# Fitting a minibinder to the strands of a bacterial ASCH domain protein

A tyrosine on a beta strand is the landmark of this site, offering both a ring to pack against and a hydroxyl for hydrogen bonds. The target is a bacterial ASCH domain-containing protein, and the binder is a 76-residue miniprotein. All structures and outcomes here come from computation, so real binding may differ.

Target sequence: MPALNFKKQFAPKVESGEKRQTIRACREDGKNPHPGQTLYLYTGMRTKSCRKLREETCRESLPVYMDAQENGMVDVFIGGDLLSSADVEKLAVADGFDSSDEFIKFFSCCLPFKGYLILW

Starting binder: QVDLLAVLDSIRVEDVREIRPEETEARLERLKAEFRAALARGGPEGAFAEFDGRRELRFFNHVLRRRLREALRAAQ

In silico complex, binder last:
């Protein structure tokens, strides 16, 4: 039963239903959410301020791969398919960022990034 | 000195599964064969252009270019 913690900056959008997705690195135990599983969405996990934001059903879980090209540009793959710059912008906004630049900057310390796009 | 065909042959299914976890050895071998055919038609530049022009194949060019860079560094 996957419980997902959200940083304070994203929690309001998750609670309101505006943010309906999250990108998570592959777990060491290999237990990533699957379509149909209940997702328990929290903020402040492992603290006294822990609060449940929502319960949702996982709609999709798609592989995410991100890596820098030789020229410094970052390729973003969802489900094995390379996203256009416009699609990366849409992904970033859906994930709760103001722009693709902020999205890329957030993940730049973690390249190559291997994980899943979890949708509800 | 770096041999493109040797680098192509060295790609294992584990290398592409980083991007496409569902990829199979059989499909990978077909992709390699298709890339070799593209090499015969238009050389290295032509083959990369053919694969870059097909969105579903761009992941393969990404892996191949990465392994080429690794091989070039190792040849120093």
């Amino acid at each position: 039963m996957p419980a997902l913690n959200f940083k304070k900056q994203f929690a309001p959008k998750v609670e309101s239903g505006e943010k309906r997705q999250t990108i998570r690195a592959c777990r060491e135990d290999g237990k990533n959410p699957h379509p149909g599983q209940t997702l328990y969405l929290y903020t402040g996990m492992r603290t006294k301020s822990c609060r449940k934001l929502r319960e949702e059903t996982c709609r999709e879980s798609l592989p995410v791969y991100m890596d820098a090209q030789e020229n410094g540009m970052v390729d973003v793959f969802i489900g094995g398919d390379l996203l256009s710059s416009a699609d990366v912008e849409k992904l970033a906004v859906a994930d709760g960022f103001d722009s693709s630049d902020e999205f890329i900057k957030f993940f730049s310390c973690c390249l190559p990034f291997k994980g899943y796009l979890i949708l509800w | 000195q770096v041999d493109l065909l040797a680098v192509l042959d060295s790609i294992r299914v584990e290398d592409v599964r980083e991007i496409r976890p569902e990829e199979t050895e059989a499909r990978l071998e077909r992709l390699k064969a298709e890339f070799r055919a593209a090499l015969a038609r238009g050389g290295p530049e032509g083959a990369f252009a053919e694969f870059d022009g097909r969105r579903e194949l761009r992941f393969f060019n990404h892996v191949l270019r990465r392994r080429l860079r690794e091989a070039l560094r190792a040849a120093q």

Initially, binder residues 18 to 21, where helix 2 runs into a loop, lie against the target's Tyr65, Gly80 and their neighbours. Helix 5 reaches target residues including Asp75, Phe77 and Leu82. Each variant is compared with its parent, the best design so far.

## Helix 5 and the loop after helix 2

Swapping the binder's histidine 62 to glutamate is expected to decrease binding relative to the parent. The histidine hydrogen-bonds to target Asp75 and rests on Phe77, whereas the variant cannot be placed reliably. A carboxylate beside Asp75 probably brings repulsion.

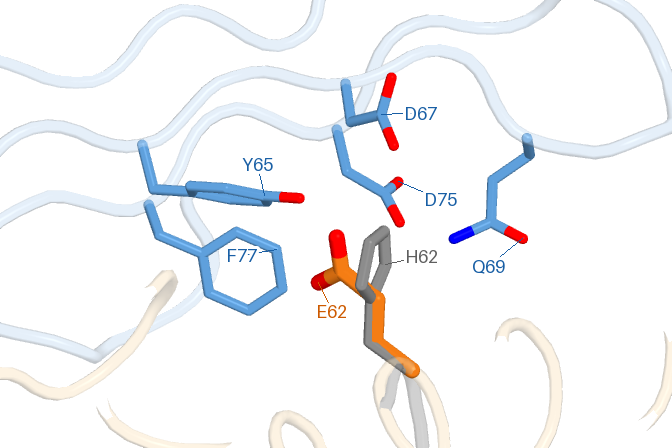
Histidine 62 to glutamate, overlaid on the parent's pose, with the old side chain gray, the new one orange, and target residues including Asp75 and Phe77 blue. In every panel, a dashed line is a polar contact in that particular model; the text counts only contacts that most of the models share.

For arginine 20 to serine, the computed outcome is negative for binding. This loop arginine forms a salt bridge with target Asp81 and a hydrogen bond to the Gly80 backbone. With serine the pose is uncertain, perhaps because a short, neutral side chain cannot replace those links.

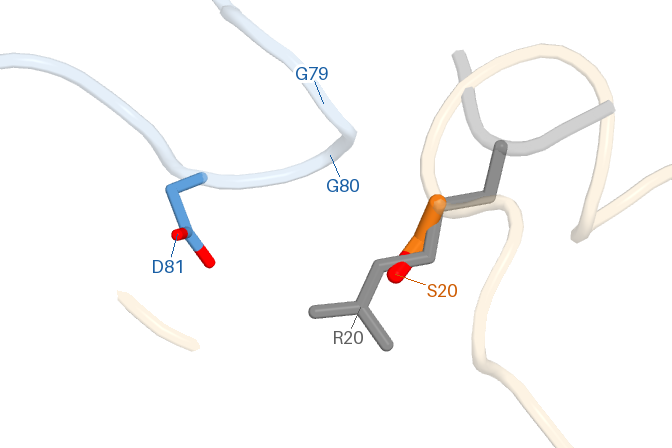
Arginine 20 to serine beside target Gly79, Gly80 and Asp81.

The predicted affinity with glutamate 56 to methionine trails the parent's. This helix 5 glutamate only grazes target Asp81, and the variant has no dependable pose, so the contacts leave the loss unexplained.

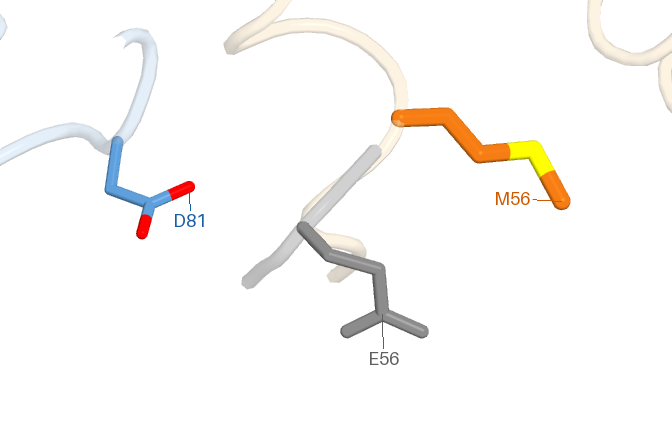
Glutamate 56 to methionine, overlaid on the parent's pose near target Asp81.

## Helix 2 and positions further along

The way I read the prediction, glutamate 18 to lysine is a non-event for binding. Lysine still touches target Tyr65 but gives up the salt bridge to Lys114, suggesting that this charge pair contributes little. The parent stays.

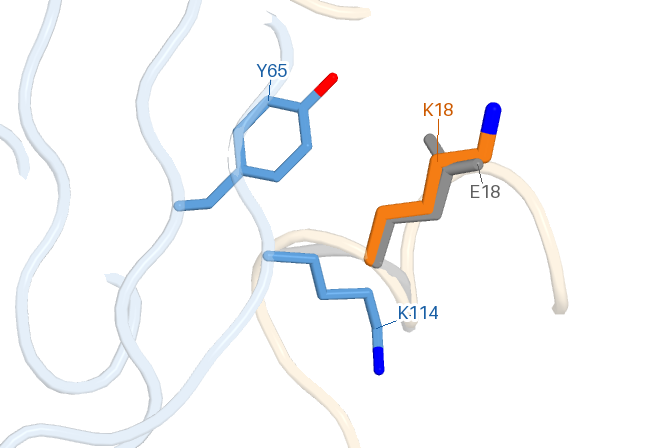
Glutamate 18 to lysine with target Tyr65 and Lys114.

Once isoleucine 19 to valine and arginine 20 to tyrosine are combined, binding is expected to decrease. The parent's Ile19 nestles against target Tyr65, Phe77 and Gly80, while the variant's placement is unclear. Valine trims the hydrophobic surface and tyrosine removes the charge facing target Asp81, so either could be responsible.

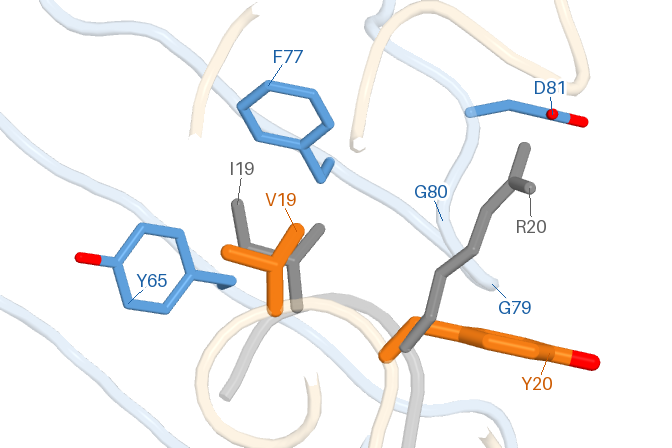
Isoleucine 19 to valine and arginine 20 to tyrosine near target Tyr65, Phe77 and Asp81.

Glutamate 22 to lysine together with arginine 66 to asparagine computes as positive for binding, and both carry forward. Loop position 22 has no lasting target contact either way, and Asn66 on helix 5 keeps the hydrogen bond to target Tyr65.

The pose shifts, however. Binder Ile19 trades packing on target Gly80 for a backbone-to-backbone hydrogen bond, Arg55 meets target Leu82, Arg58 pairs with target Asp75, and Arg69 leaves target Glu70. Neither swap can be credited alone.

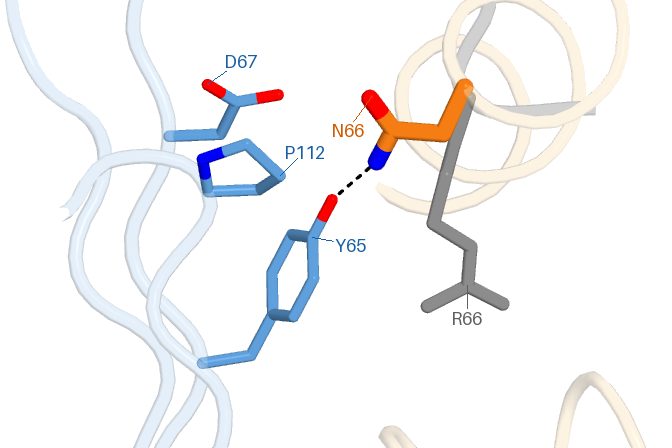
Arginine 66 to asparagine near target Tyr65, Asp67 and Pro112, with the old binder overlaid on the new pose.

With isoleucine 19 to leucine plus proline 44 to isoleucine, modelled affinity falls far behind the parent's. Ile19 touches target Tyr65 and Phe77, while Pro44 in helix 4 makes no stable contact. The variant yields no trustworthy pose, and I cannot separate altered interface packing from an effect on the binder's fold.

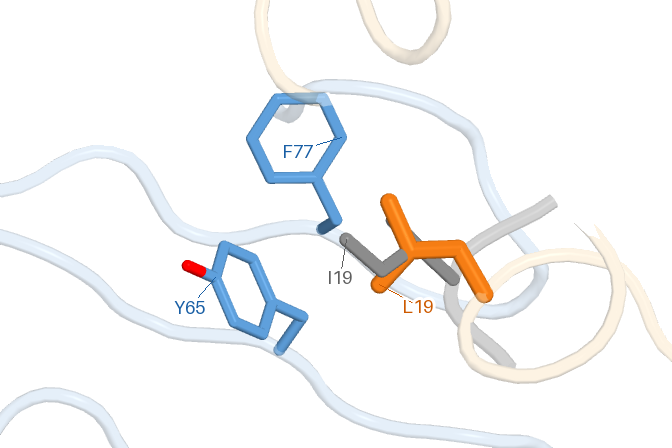
Isoleucine 19 to leucine beside target Tyr65 and Phe77.

## Helix 4 and the rim of the interface

As I see it, aspartate 52 to glycine is a predicted gain for binding, and it joins the parent. Neither residue at this helix 4 position steadily touches the target, but binder His62 gains packing against target Asp75. The effect looks indirect: glycine's backbone freedom may help helix 5 settle.

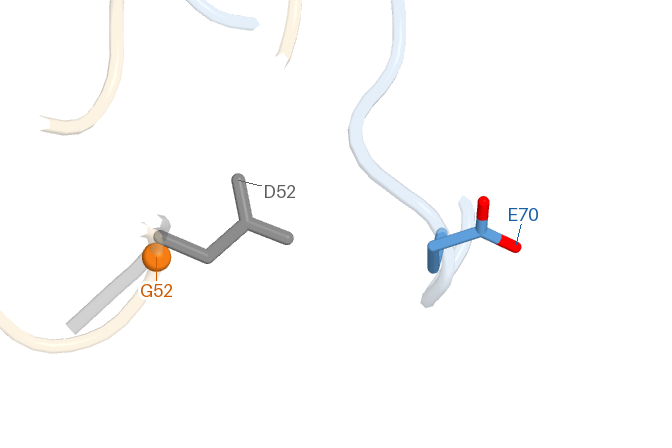
Aspartate 52 to glycine, shown with target Glu70.

Changing arginine 55 to phenylalanine is expected to weaken binding sharply. This helix 5 arginine lies against target Leu82 and hydrogen-bonds to its backbone. A phenyl ring cannot donate that bond and may fit poorly, which could explain why no clear pose emerges.

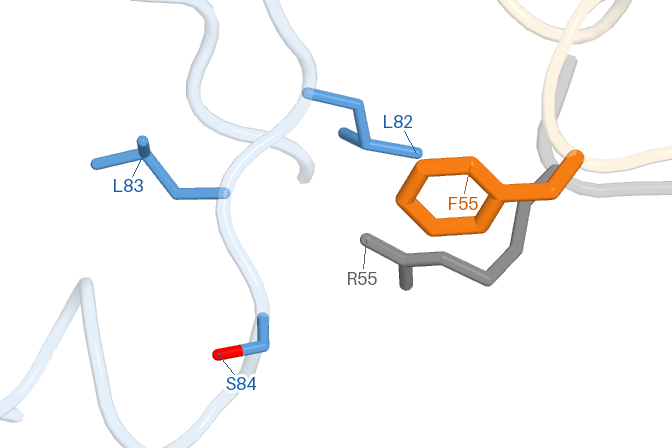
Arginine 55 to phenylalanine beside target Leu82, Leu83 and Ser84.

Computed against the parent, glutamate 18 to tyrosine is flat for binding and is not kept. The tyrosine touches target Cys26, Tyr65 and Lys114 and hydrogen-bonds to the backbones of Lys114 and Gly115, while the salt bridge disappears. Extra contacts do not automatically improve a design.

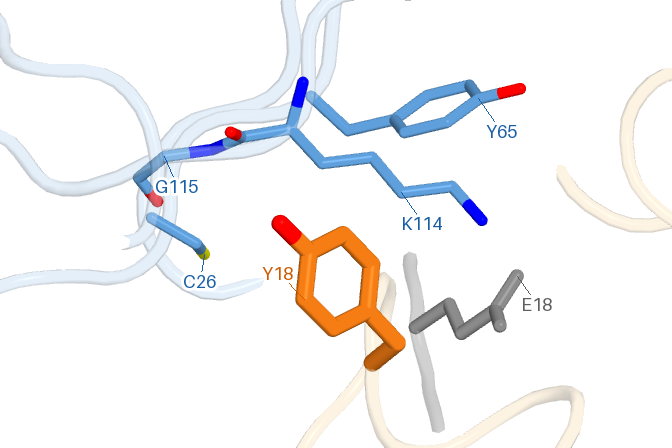
Glutamate 18 to tyrosine among target Cys26, Tyr65, Lys114 and Gly115.

The affinity predicted for arginine 55 to glutamine is below the parent's. Glutamine still leans on target Leu82 but misses its backbone, and binder Arg20 loses its hydrogen bond to target Gly80. Together with the phenylalanine result, this suggests that position 55 benefits from arginine's long reach to a backbone carbonyl.

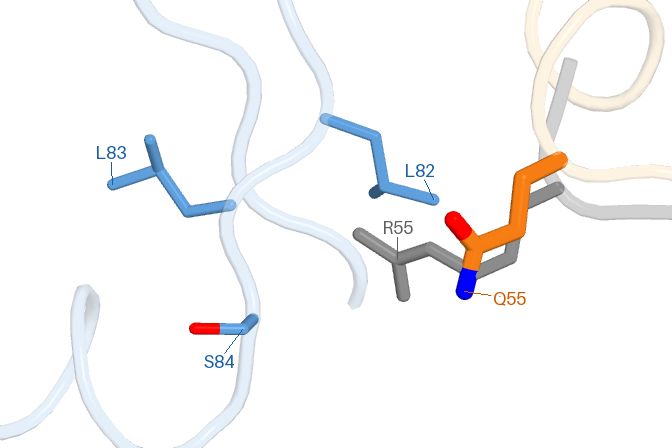
Arginine 55 to glutamine near target Leu82, Leu83 and Ser84.

## Around the target's Tyr65

My reading is that valine 63 to glutamine is a modelled gain for binding, making it the new parent. Valine has no consistent target contact, whereas the longer, polar glutamine hydrogen-bonds to target Tyr65, a plausible source of the benefit.

Elsewhere, binder Ile19 exchanges target Phe77 for Lys114, and the binder's Arg20 and Pro21 settle onto target Gly79. Arg20 gives up its hydrogen bond to target Gly80, and His62 its packing on target Asp75.

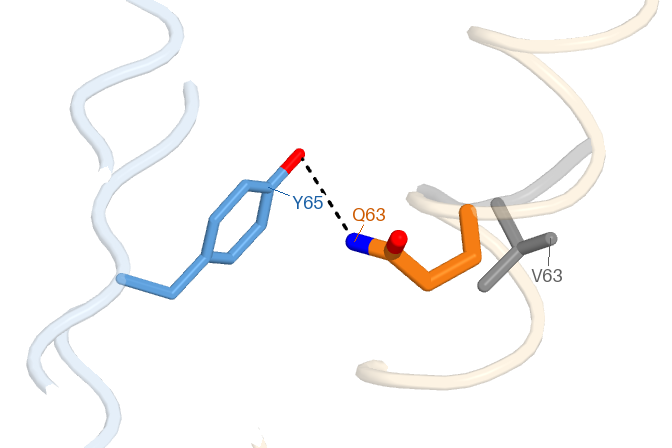
Valine 63 to glutamine beside target Tyr65.

Once isoleucine 19 to leucine is made alone, binding is expected to increase, and the swap is kept. Leucine preserves the contacts with target Tyr65 and Lys114 and the backbone bond to Gly80. Binder Gln63 now also presses against Tyr65, while Arg58 leaves target Phe77.

Moving the side chain's branch outward may ease packing around the tyrosine. The earlier loss with leucine could reflect the accompanying proline swap or the different parent.

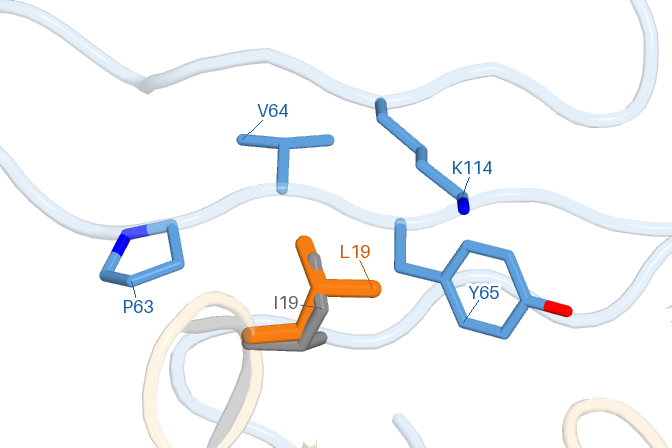
Isoleucine 19 to leucine with target Pro63, Val64, Tyr65 and Lys114.

Histidine 62 to phenylalanine computes as strongly negative for binding. Histidine sits among target Tyr65, Asp67, Gln69 and Phe77 and hydrogen-bonds to Asp75, but phenylalanine retains only Tyr65. Binder Arg55 and Gln63 also lose their hydrogen bonds to the target. Since glutamate fares poorly too, I infer that this spot needs a compact hydrogen-bond donor.

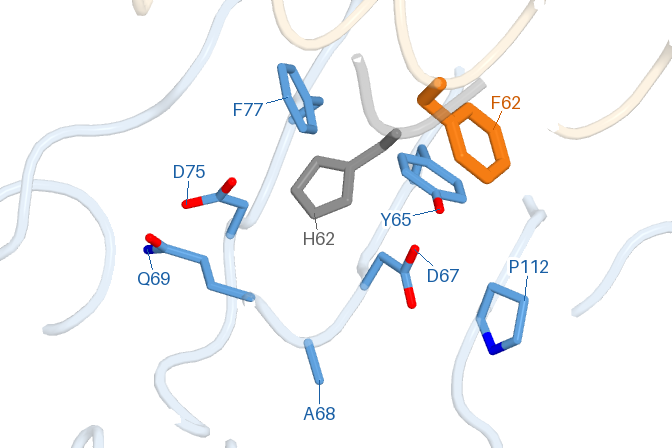
Histidine 62 to phenylalanine among target Tyr65, Asp67, Gln69, Asp75 and Phe77.

## The target's loops

The expected affinity with arginine 65 to tyrosine trails the parent's by a wide margin. The binder's Arg65, on helix 5, forms a salt bridge with target Glu70. Neutral tyrosine cannot supply that attraction, which may be why the variant lacks a reliable pose.

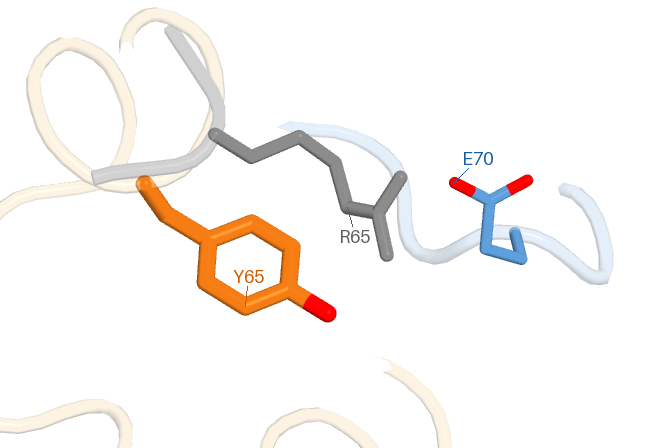
Binder arginine 65 to tyrosine, overlaid on the parent's pose near target Glu70.

The way I see it, arginine 20 to phenylalanine is a large predicted loss for binding. Arginine lies along target Gly79 and Gly80, whereas the ring contacts Tyr65, Phe77 and Gly80. Binder Leu19 loses its backbone bond, and binder Phe59 loses touch with Tyr65 and Gly80. The new ring seems to compete for surface that Phe59 already covers.

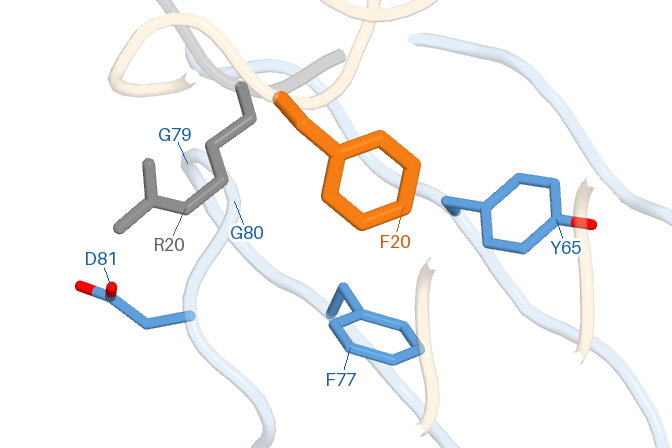
Arginine 20 to phenylalanine near target Tyr65, Phe77, Gly79 and Gly80.

## The whole interface

The best design combines isoleucine 19 to leucine, glutamate 22 to lysine, aspartate 52 to glycine, valine 63 to glutamine and arginine 66 to asparagine. It is predicted to bind far better than the start, with a confidently modelled interface.

Final binder: QVDLLAVLDSIRVEDVRELRPKETEARLERLKAEFRAALARGGPEGAFAEFGGRRELRFFNHQLRNRLREALRAAQ

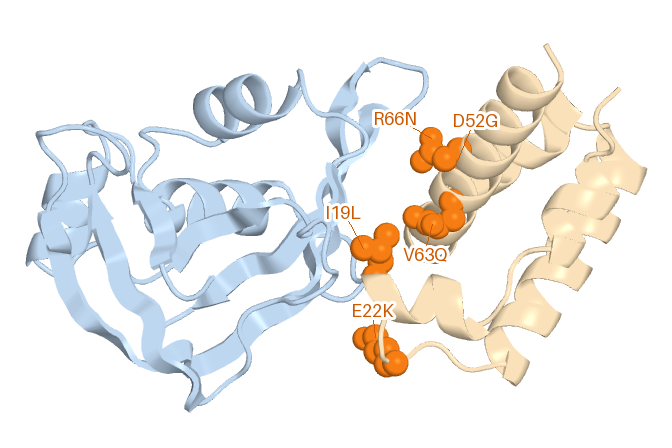
The final complex, with the target pale blue, the binder pale orange and the changed side chains as orange spheres.

The predictions favor surrounding target Tyr65 with both hydrophobic and polar partners: binder Leu19 and Phe59 for packing, and the amides of Gln63 and Asn66 for hydrogen bonds. Beside them, His62 supplies a polar ring that bonds to target Asp75, while the backbone of Leu19 fastens to target Gly80.

Around that centre, they favor long, positive side chains: Arg20 along target Gly79 and Gly80, Arg55 at the backbone of target Leu82, and Arg65 opposite target Glu70. Arg58 and Lys22 also pair with target Asp75 and Asp81, respectively, though neither is tested alone. Binder position 18 tolerates both lysine and tyrosine, and glycine is preferred to aspartate at 52.

In these models, the things to avoid are aromatic replacements for the arginines at 20, 55 and 65, shorter neutral residues at 20 or 55, methionine at 56, and an acid or a nonpolar ring at 62.